Side-chain replacements in a minibinder against MraZ

The surface that the binder covered on MraZ, a transcriptional regulator from an Anaerolineaceae bacterium, combined a helical face rich in aromatic side chains with neighbouring loops carrying polar and charged groups. The binder was a largely helical chain of 94 residues.

Target sequence: MFCGRYKHNIDAKGRMTVPSIYRDNTPGNVVFVTIGFDGNLVAYSRSGFEVFAQAIIAKSFTDPRVRKFKRKFLGYSAELNYDTAGRILIPAYLREFANIEDQVVIVGVGDSFEIWSPEELAKIEEDSADSEANQDYWSELDLSTRGN

Starting binder sequence: SNFFILLPRLFGLSLKIKDDKLAEMAMVVALTLTDGEEVDPDEFGLTEKQRKKLEKFVEKMAKVIEEFRKKDRFDYKIARKAEKIFVQFAKDFN

The predicted pose of the binder on its target:
């Protein structure tokens, strides 16, 4: 379980401190970080990442264009070990994807936590406030066909 | 580019579609149009009724993707349009 909001610096090498309470929920001194759906990063425990990856693997995609995209999407994932100070080294390609420079905002969202550029998070929160009339639309989504 | 964020969002929606062939077809359309290419409906082996539904989806998605190309940065309003079109196709196709 990951909760709360934390602001941290990233050092010149790309190392980010993970809150100690979050480290208790990522056994094995490892965390899995991947591209998120909102121009952010998402971090999982090993078990959380396995659930996430299995959901993607379970989709039966045979078209080469879709398989290439799925491979690219999954290939952005990184298994990162905590150092002795409780920091992870976020790879440059992930920092570039999320527009992360010298600071992050870490947001616990239950089974995972998100890693944001402060500037990008502010844009998302500002845009969401402008579009709140559309949030009922999202709560009513049912994308499955009736598969009984 | 702006598609670097849009395509993962549409992919996330496709994971929620139980019909894997439908999910894949929707992703093929999105990937083809973002590459600037035309969709060939004949490659999917569709009934005439399904072909008409796909053609309507392609037309709507192509318009939204062109709106994306005109923007200098990611626009969440246009992204929501693309997602709505994607969802409606998934609901209506069968």
């Amino acid at each position: 379980m990951f909760c709360g909001r934390y602001k941290h610096n990233i050092d010149a090498k790309g190392r980010m401190t993970v809150p100690s309470i979050y480290r208790d929920n990522t056994p094995g001194n490892v965390v899995f970080v991947t591209i998120g759906f909102d121009g952010n990063l998402v971090a999982y425990s090993r078990s959380g990442f396995e659930v996430f990856a299995q959901a993607i693997i379970a989709k039966s995609f045979t078209d080469p264009r879709v398989r290439k995209f799925k491979r690219k999407f999954l290939g952005y994932s990184a298994e990162l070990n905590y150092d002795t100070a409780g920091r992870i080294l976020i790879p440059a390609y992930l920092r570039e994807f999320a527009n992360i420079e010298d600071q992050v905002v870490i947001v616990g969202v239950g089974d995972s936590f998100e890693i944001w550029s402060p500037e990008e998070l502010a844009k998302i929160e500002e845009d969401s406030a402008d579009s709140e009339a559309n949030q009922d639309y999202w709560s009513e989504l049912d994308l499955s066909t009736r598969g009984n | 580019s702006n598609f670097f964020i849009l395509l993962p969002r549409l992919f996330g929606l496709s994971l929620k579609i139980k019909d894997d062939k439908l999910a894949e077809m929707a992703m093929v359309v999105a990937l083809t149009l973002t590459d600037g290419e035309e969709v060939d409906p004949d490659e999917f082996g569709l009934t005439e009724k399904q072909r008409k539904k796909l053609e309507k989806f392609v037309e709507k998605m192509a318009k939204v993707i062109e709106e994306f190309r005109k923007k200098d940065r990611f626009d969440y309003k246009i992204a929501r349009k693309a997602e709505k079109i994607f969802v409606q196709f998934a609901k209506d196709f069968n």

All structures and outcomes here were computed, and real binding may differ. Each candidate was built on the baseline, meaning the best design up to that point, and compared with it. Replacements always refer to the binder.

When I5K/E24N was applied, predicted contact with the target strengthened. In the binder's first helix, I5 had rested on target G39, whereas lysine lay against F97 and hydrogen-bonded to N99. In the second helix, asparagine kept glutamate's hydrogen bonds to the backbone of target T62 and D63 but made less side-chain contact. It also removed a negative charge near D63, which may have helped. The binder shifted, and neither replacement could be credited alone. Both entered the baseline.

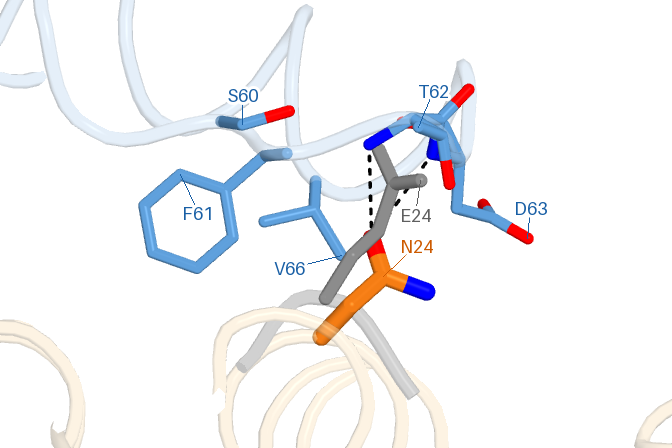
E24N beside target S60, F61, T62, D63 and V66, with the old side chain in gray, the new one in orange and target residues in blue. Each close-up shows one of several predicted models, with close polar atoms joined by dashes; the text counts only contacts that most of the models share.

F4Y/D20R probably left the binder holding the target about as tightly. Tyrosine in the first helix kept contact with target F97 but lost Y76. Arginine in the second helix gave up aspartate's salt bridge to target K59, while still touching that residue and hydrogen-bonding to the S60 backbone. The salt bridge thus appeared dispensable here. The baseline was unchanged.

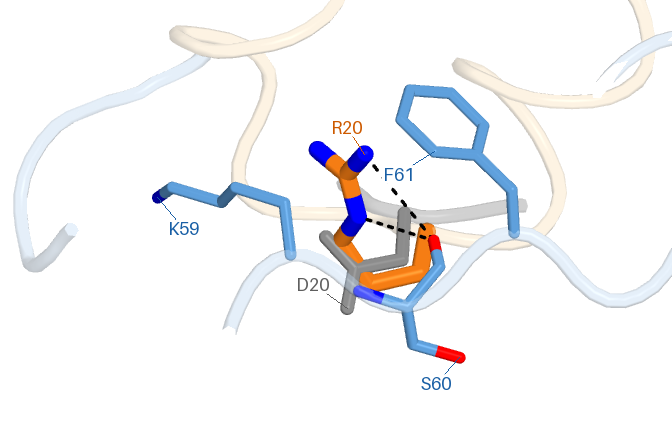
D20R with target K59, S60 and F61.

Introduced into the baseline, K5Y/K91Y had no clear effect on predicted binding and was not kept. Y5 still lay against target F97 without the hydrogen bond to N99, and Y91, in the fourth helix, touched target E140 without the former salt bridge. Aromatic packing may have compensated for the lost polar interactions.

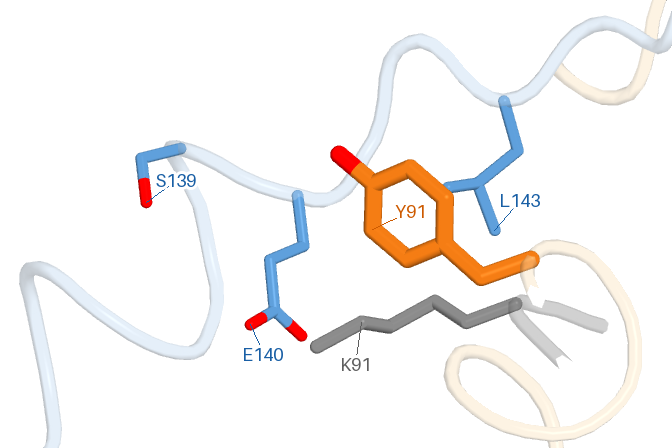
K91Y with target S139, E140 and L143.

There was reason to expect that F4Y/N24L made binding weaker. Y4 only grazed target F97. Leucine at 24 touched target F61, D63 and V66, but its hydrocarbon side chain could not replace asparagine's hydrogen bonds to the loop backbone. Since F4Y had been tolerated in another pair, N24L was the likelier cause. The pair was dropped.

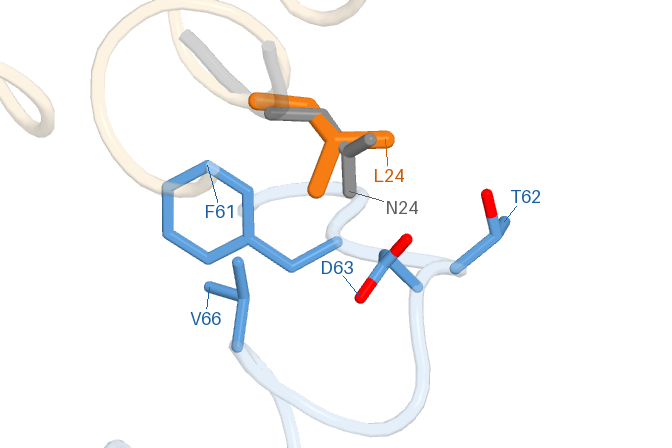
N24L with target F61, T62, D63 and V66.

For predicted binding, F11S was detrimental. The phenylalanine projected from the first helix into a pocket formed by target I56, F61, F69, K70 and F73, and serine reached only F69. A small polar group presumably left this largely hydrophobic pocket unfilled. F11 stayed.

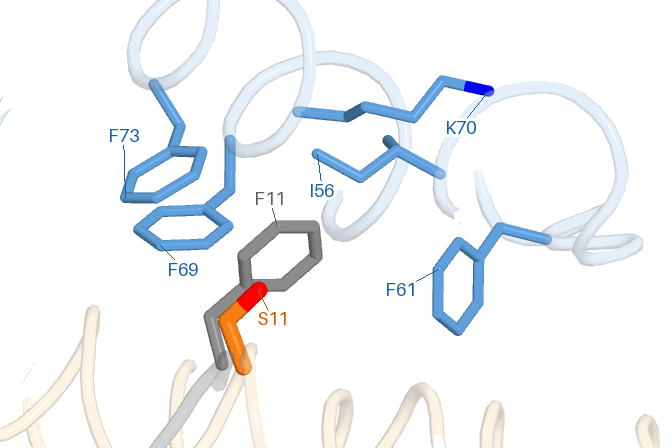
F11S with target I56, F61, F69, K70 and F73.

A23M likely left complex formation unaffected. Methionine extended from the second helix to target K59 and F61, which alanine had scarcely reached. However, binder L15 and D20 lost their packing against K59, so the longer side chain may simply have traded one contact for another. It was not adopted.

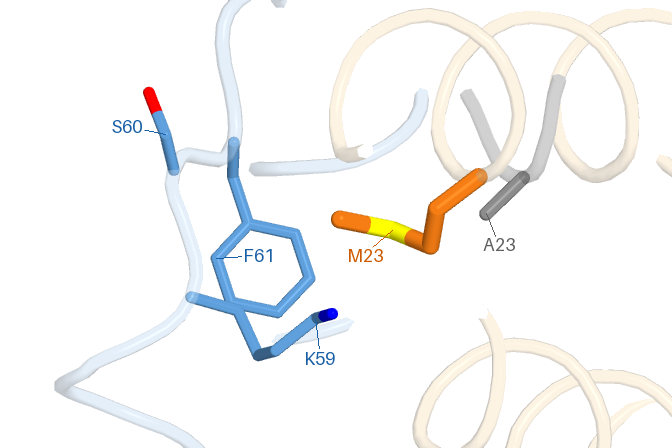
A23M with target K59, S60 and F61.

With E43D applied, modelled binding remained about the same, and so did the baseline. This binder loop glutamate had formed a salt bridge with target R65 while sitting near the negatively charged D63. The shorter aspartate made no lasting contact, so attraction and repulsion may have disappeared together.

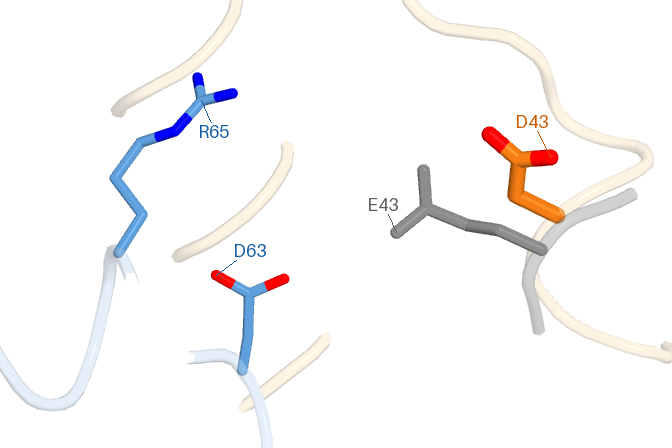
E43D with target D63 and R65.

N24Y probably left the binder less tightly bound. Tyrosine touched target F61 and D63 and hydrogen-bonded to D63, but the two bonds to the loop backbone were gone. Nearby, binder D20 lost its packing on target S60, and binder M27 on V66. The ring seemed too bulky to sit against this loop as asparagine did, and N24 was retained.

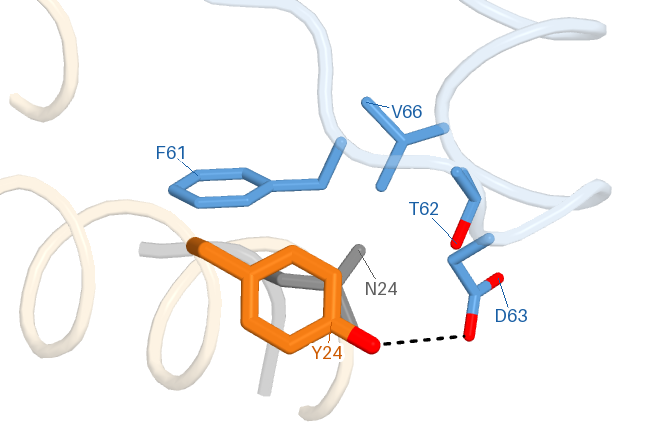
N24Y with target F61, T62, D63 and V66.

In this binder, F4I made no appreciable difference to computed binding. Isoleucine kept the contact with target F97 and lost the one with target Y76, suggesting that position 4 did not need an aromatic ring in this arrangement. The baseline kept F4.

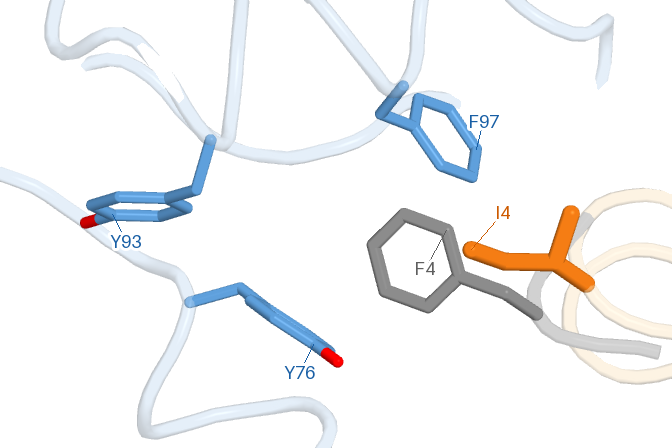
F4I with target Y76, Y93 and F97.

K18P/L31I was expected to make binding stronger. Position 18, in the loop after the first helix, only brushed target K59 with either side chain, though proline may have stiffened that loop. In the second helix, isoleucine kept leucine's hydrophobic contacts with target V66 and F69 but lost R65. The binder repositioned, bringing its F3 against target I35, F69 and K72. The local contacts did not explain the gain or assign it to either replacement. Both joined the baseline.

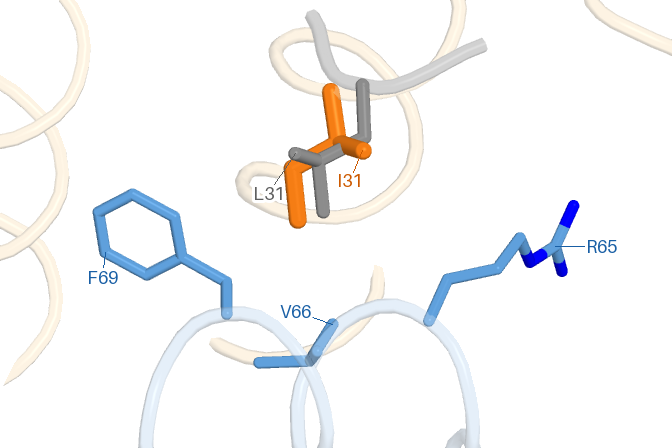
L31I with target R65, V66 and F69.

For computed binding, K5I/N24E was strongly detrimental. This return to the starting residues left I5 without stable contact, where lysine had lain against target F97 and hydrogen-bonded to its backbone. E24 kept the bonds to the target's T62 and D63 backbone and touched more residues, but put a negative charge back beside D63. The binder moved, and its L15 lost target K59 and F61. The result supported keeping K5 and N24 without separating their contributions.

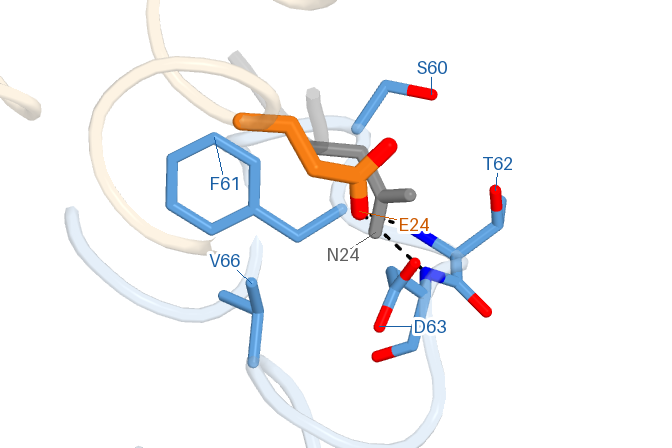
N24E with target S60, F61, T62, D63 and V66.

E83D likely had little influence on complex formation and was set aside. The glutamate in the fourth helix had no consistent partner, and aspartate only skimmed target Y137 and W138. Shortening an acidic side chain at such a peripheral position apparently mattered little.

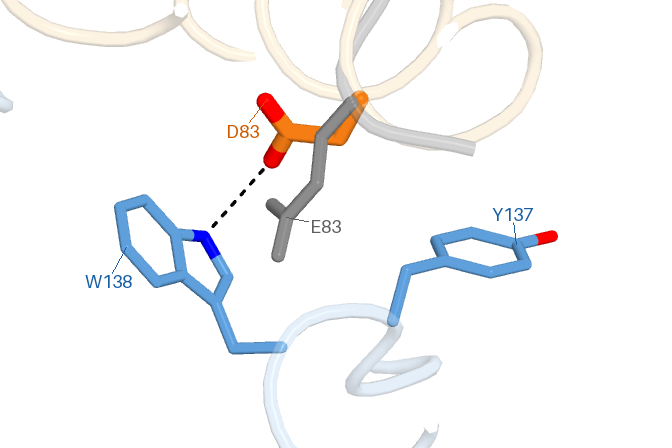
E83D with target Y137 and W138.

When L7F/I17S was applied, predicted contact weakened greatly. L7 in the first helix had packed against target F69, but phenylalanine found no lasting contact. Loop residue 17 kept its hydrogen bond to target K59, as this used the binder's backbone. The binder shifted, and F4 displaced F3 at target K72 and F73. The larger ring may have fitted poorly, or serine may have loosened the loop. Neither was kept.

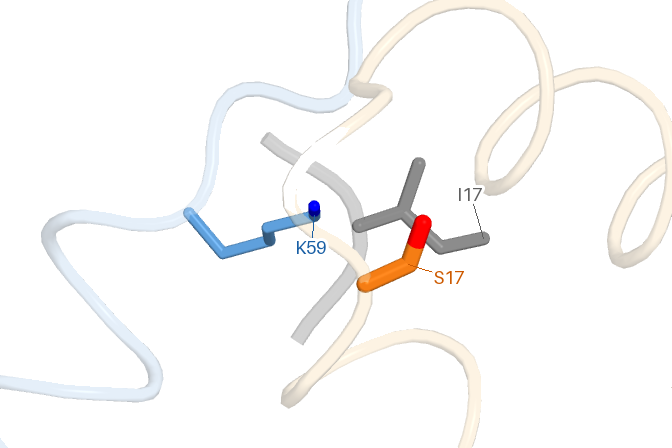
I17S with target K59.

S14I/R80F probably loosened the binder's hold on the target. I14 in the first helix gained a backbone hydrogen bond to target K59. In the fourth helix, however, R80 had touched target Y137 and formed a salt bridge with E140, and phenylalanine kept neither interaction. Losing the charge was a plausible cause, although the binder also moved and the replacements were not tested apart. The baseline stood.

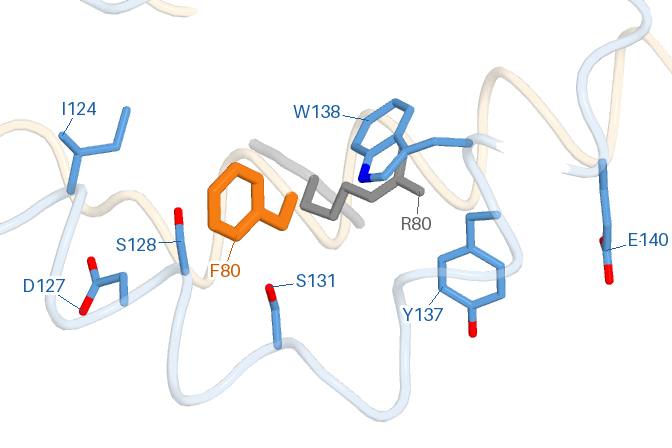
R80F with target I124, D127, Y137, W138 and E140.

Once introduced, S1M/D20Y impaired modelled binding and was discarded. Methionine at the binder's N-terminus reached target I35, Y76, Y93 and F97, far more than serine had. Y20 kept contact with target S60 but lost both the packing and the salt bridge with K59. Since arginine had been tolerated at 20, lost charge pairing alone was an unlikely explanation. The ring may have fitted badly, or M1 may have been unhelpful despite its contacts.

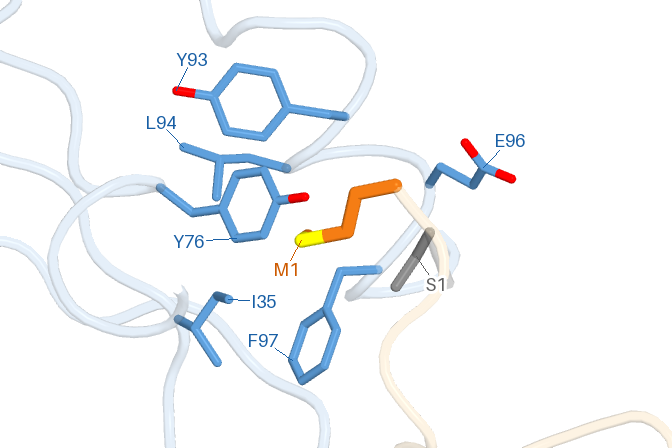
S1M with target I35, Y76, Y93, L94, E96 and F97.

There was reason to expect much weaker binding from I31E. Isoleucine had covered target V66 and F69, whereas glutamate hardly touched them and formed no salt bridge with the adjacent R65. The binder shifted, and its F3 lost target F69, K72 and F73. A charged group evidently suited this hydrophobic patch poorly, and I31 remained.

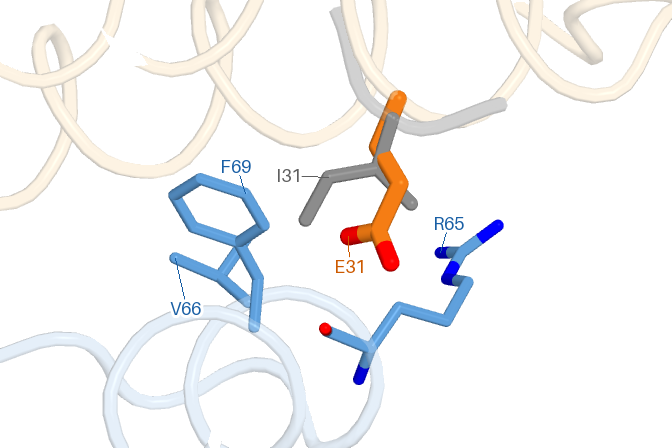
I31E with target R65, V66 and F69.

For predicted binding, P8V was beneficial. Valine kept proline's contacts with target I35, F73 and F97 and added F37. The binder settled differently, with its F4 taking over from F3 against target I35, F69 and K72. Valine may have filled the aromatic surroundings better, and it also restored a backbone NH group within the first helix. It was carried into the baseline.

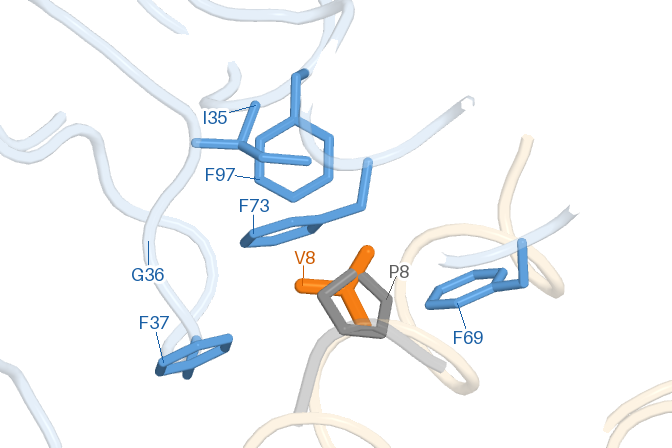
P8V with target I35, G36, F37, F69, F73 and F97.

K5I/E48P likely disfavored complex formation. I5 still touched target F97 but lost lysine's hydrogen bonds to the F97 backbone and to N99. Position 48, in the third helix, had no stable target contact with either residue. The lost bonds may have mattered, but tyrosine had been tolerated at 5, and proline could have disturbed the binder's own helix. The pair was not retained.

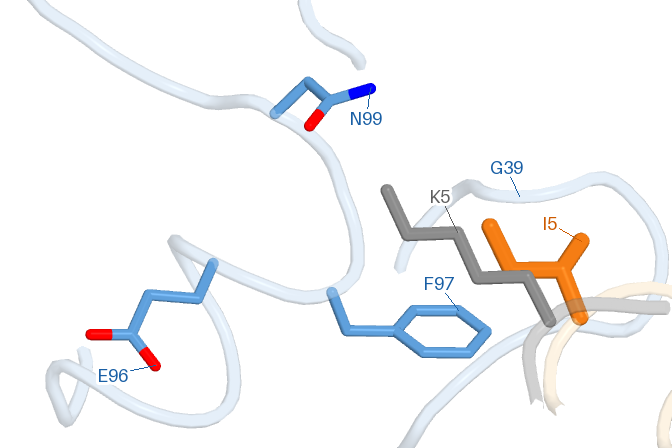
K5I with target G39, E96, F97 and N99.

The best design overall carried I5K, P8V, K18P, E24N and L31I. It was predicted to bind far better than the starting design, with a confidently modelled interface.

Final binder sequence: SNFFKLLVRLFGLSLKIPDDKLANMAMVVAITLTDGEEVDPDEFGLTEKQRKKLEKFVEKMAKVIEEFRKKDRFDYKIARKAEKIFVQFAKDFN

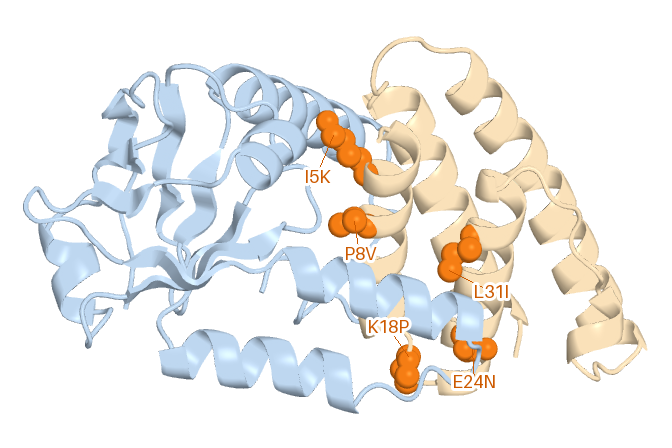
The final complex, with the target in pale blue, the binder in pale orange and the side chains that differ from the start as orange spheres.

The predictions favored a hydrophobic centre against the target's aromatic face. This meant a large nonpolar side chain at binder 11 for the pocket around target F61, F69 and F73, valine at 8 against I35, F37, F73 and F97, and an aliphatic residue at 31 over V66 and F69. Binder F4 and L7 completed this surface, although position 4 had accepted other side chains on an earlier baseline.

Around that centre, the predictions favored compact, neutral asparagine at binder 24, bonded to the backbone of target T62 and D63. Evidence from paired replacements also supported lysine at 5 near target F97 and N99, arginine at 80 near the target's acidic residues, and proline at 18. The clearest things to avoid were a small polar residue at 11, a negative charge at 31 and a bulky ring at 24, with leucine or glutamate at 24 and phenylalanine at 7 also suspect. Extra contacts alone did not assure a predicted gain, and the salt bridges from binder 20, 43 and 91 appeared expendable.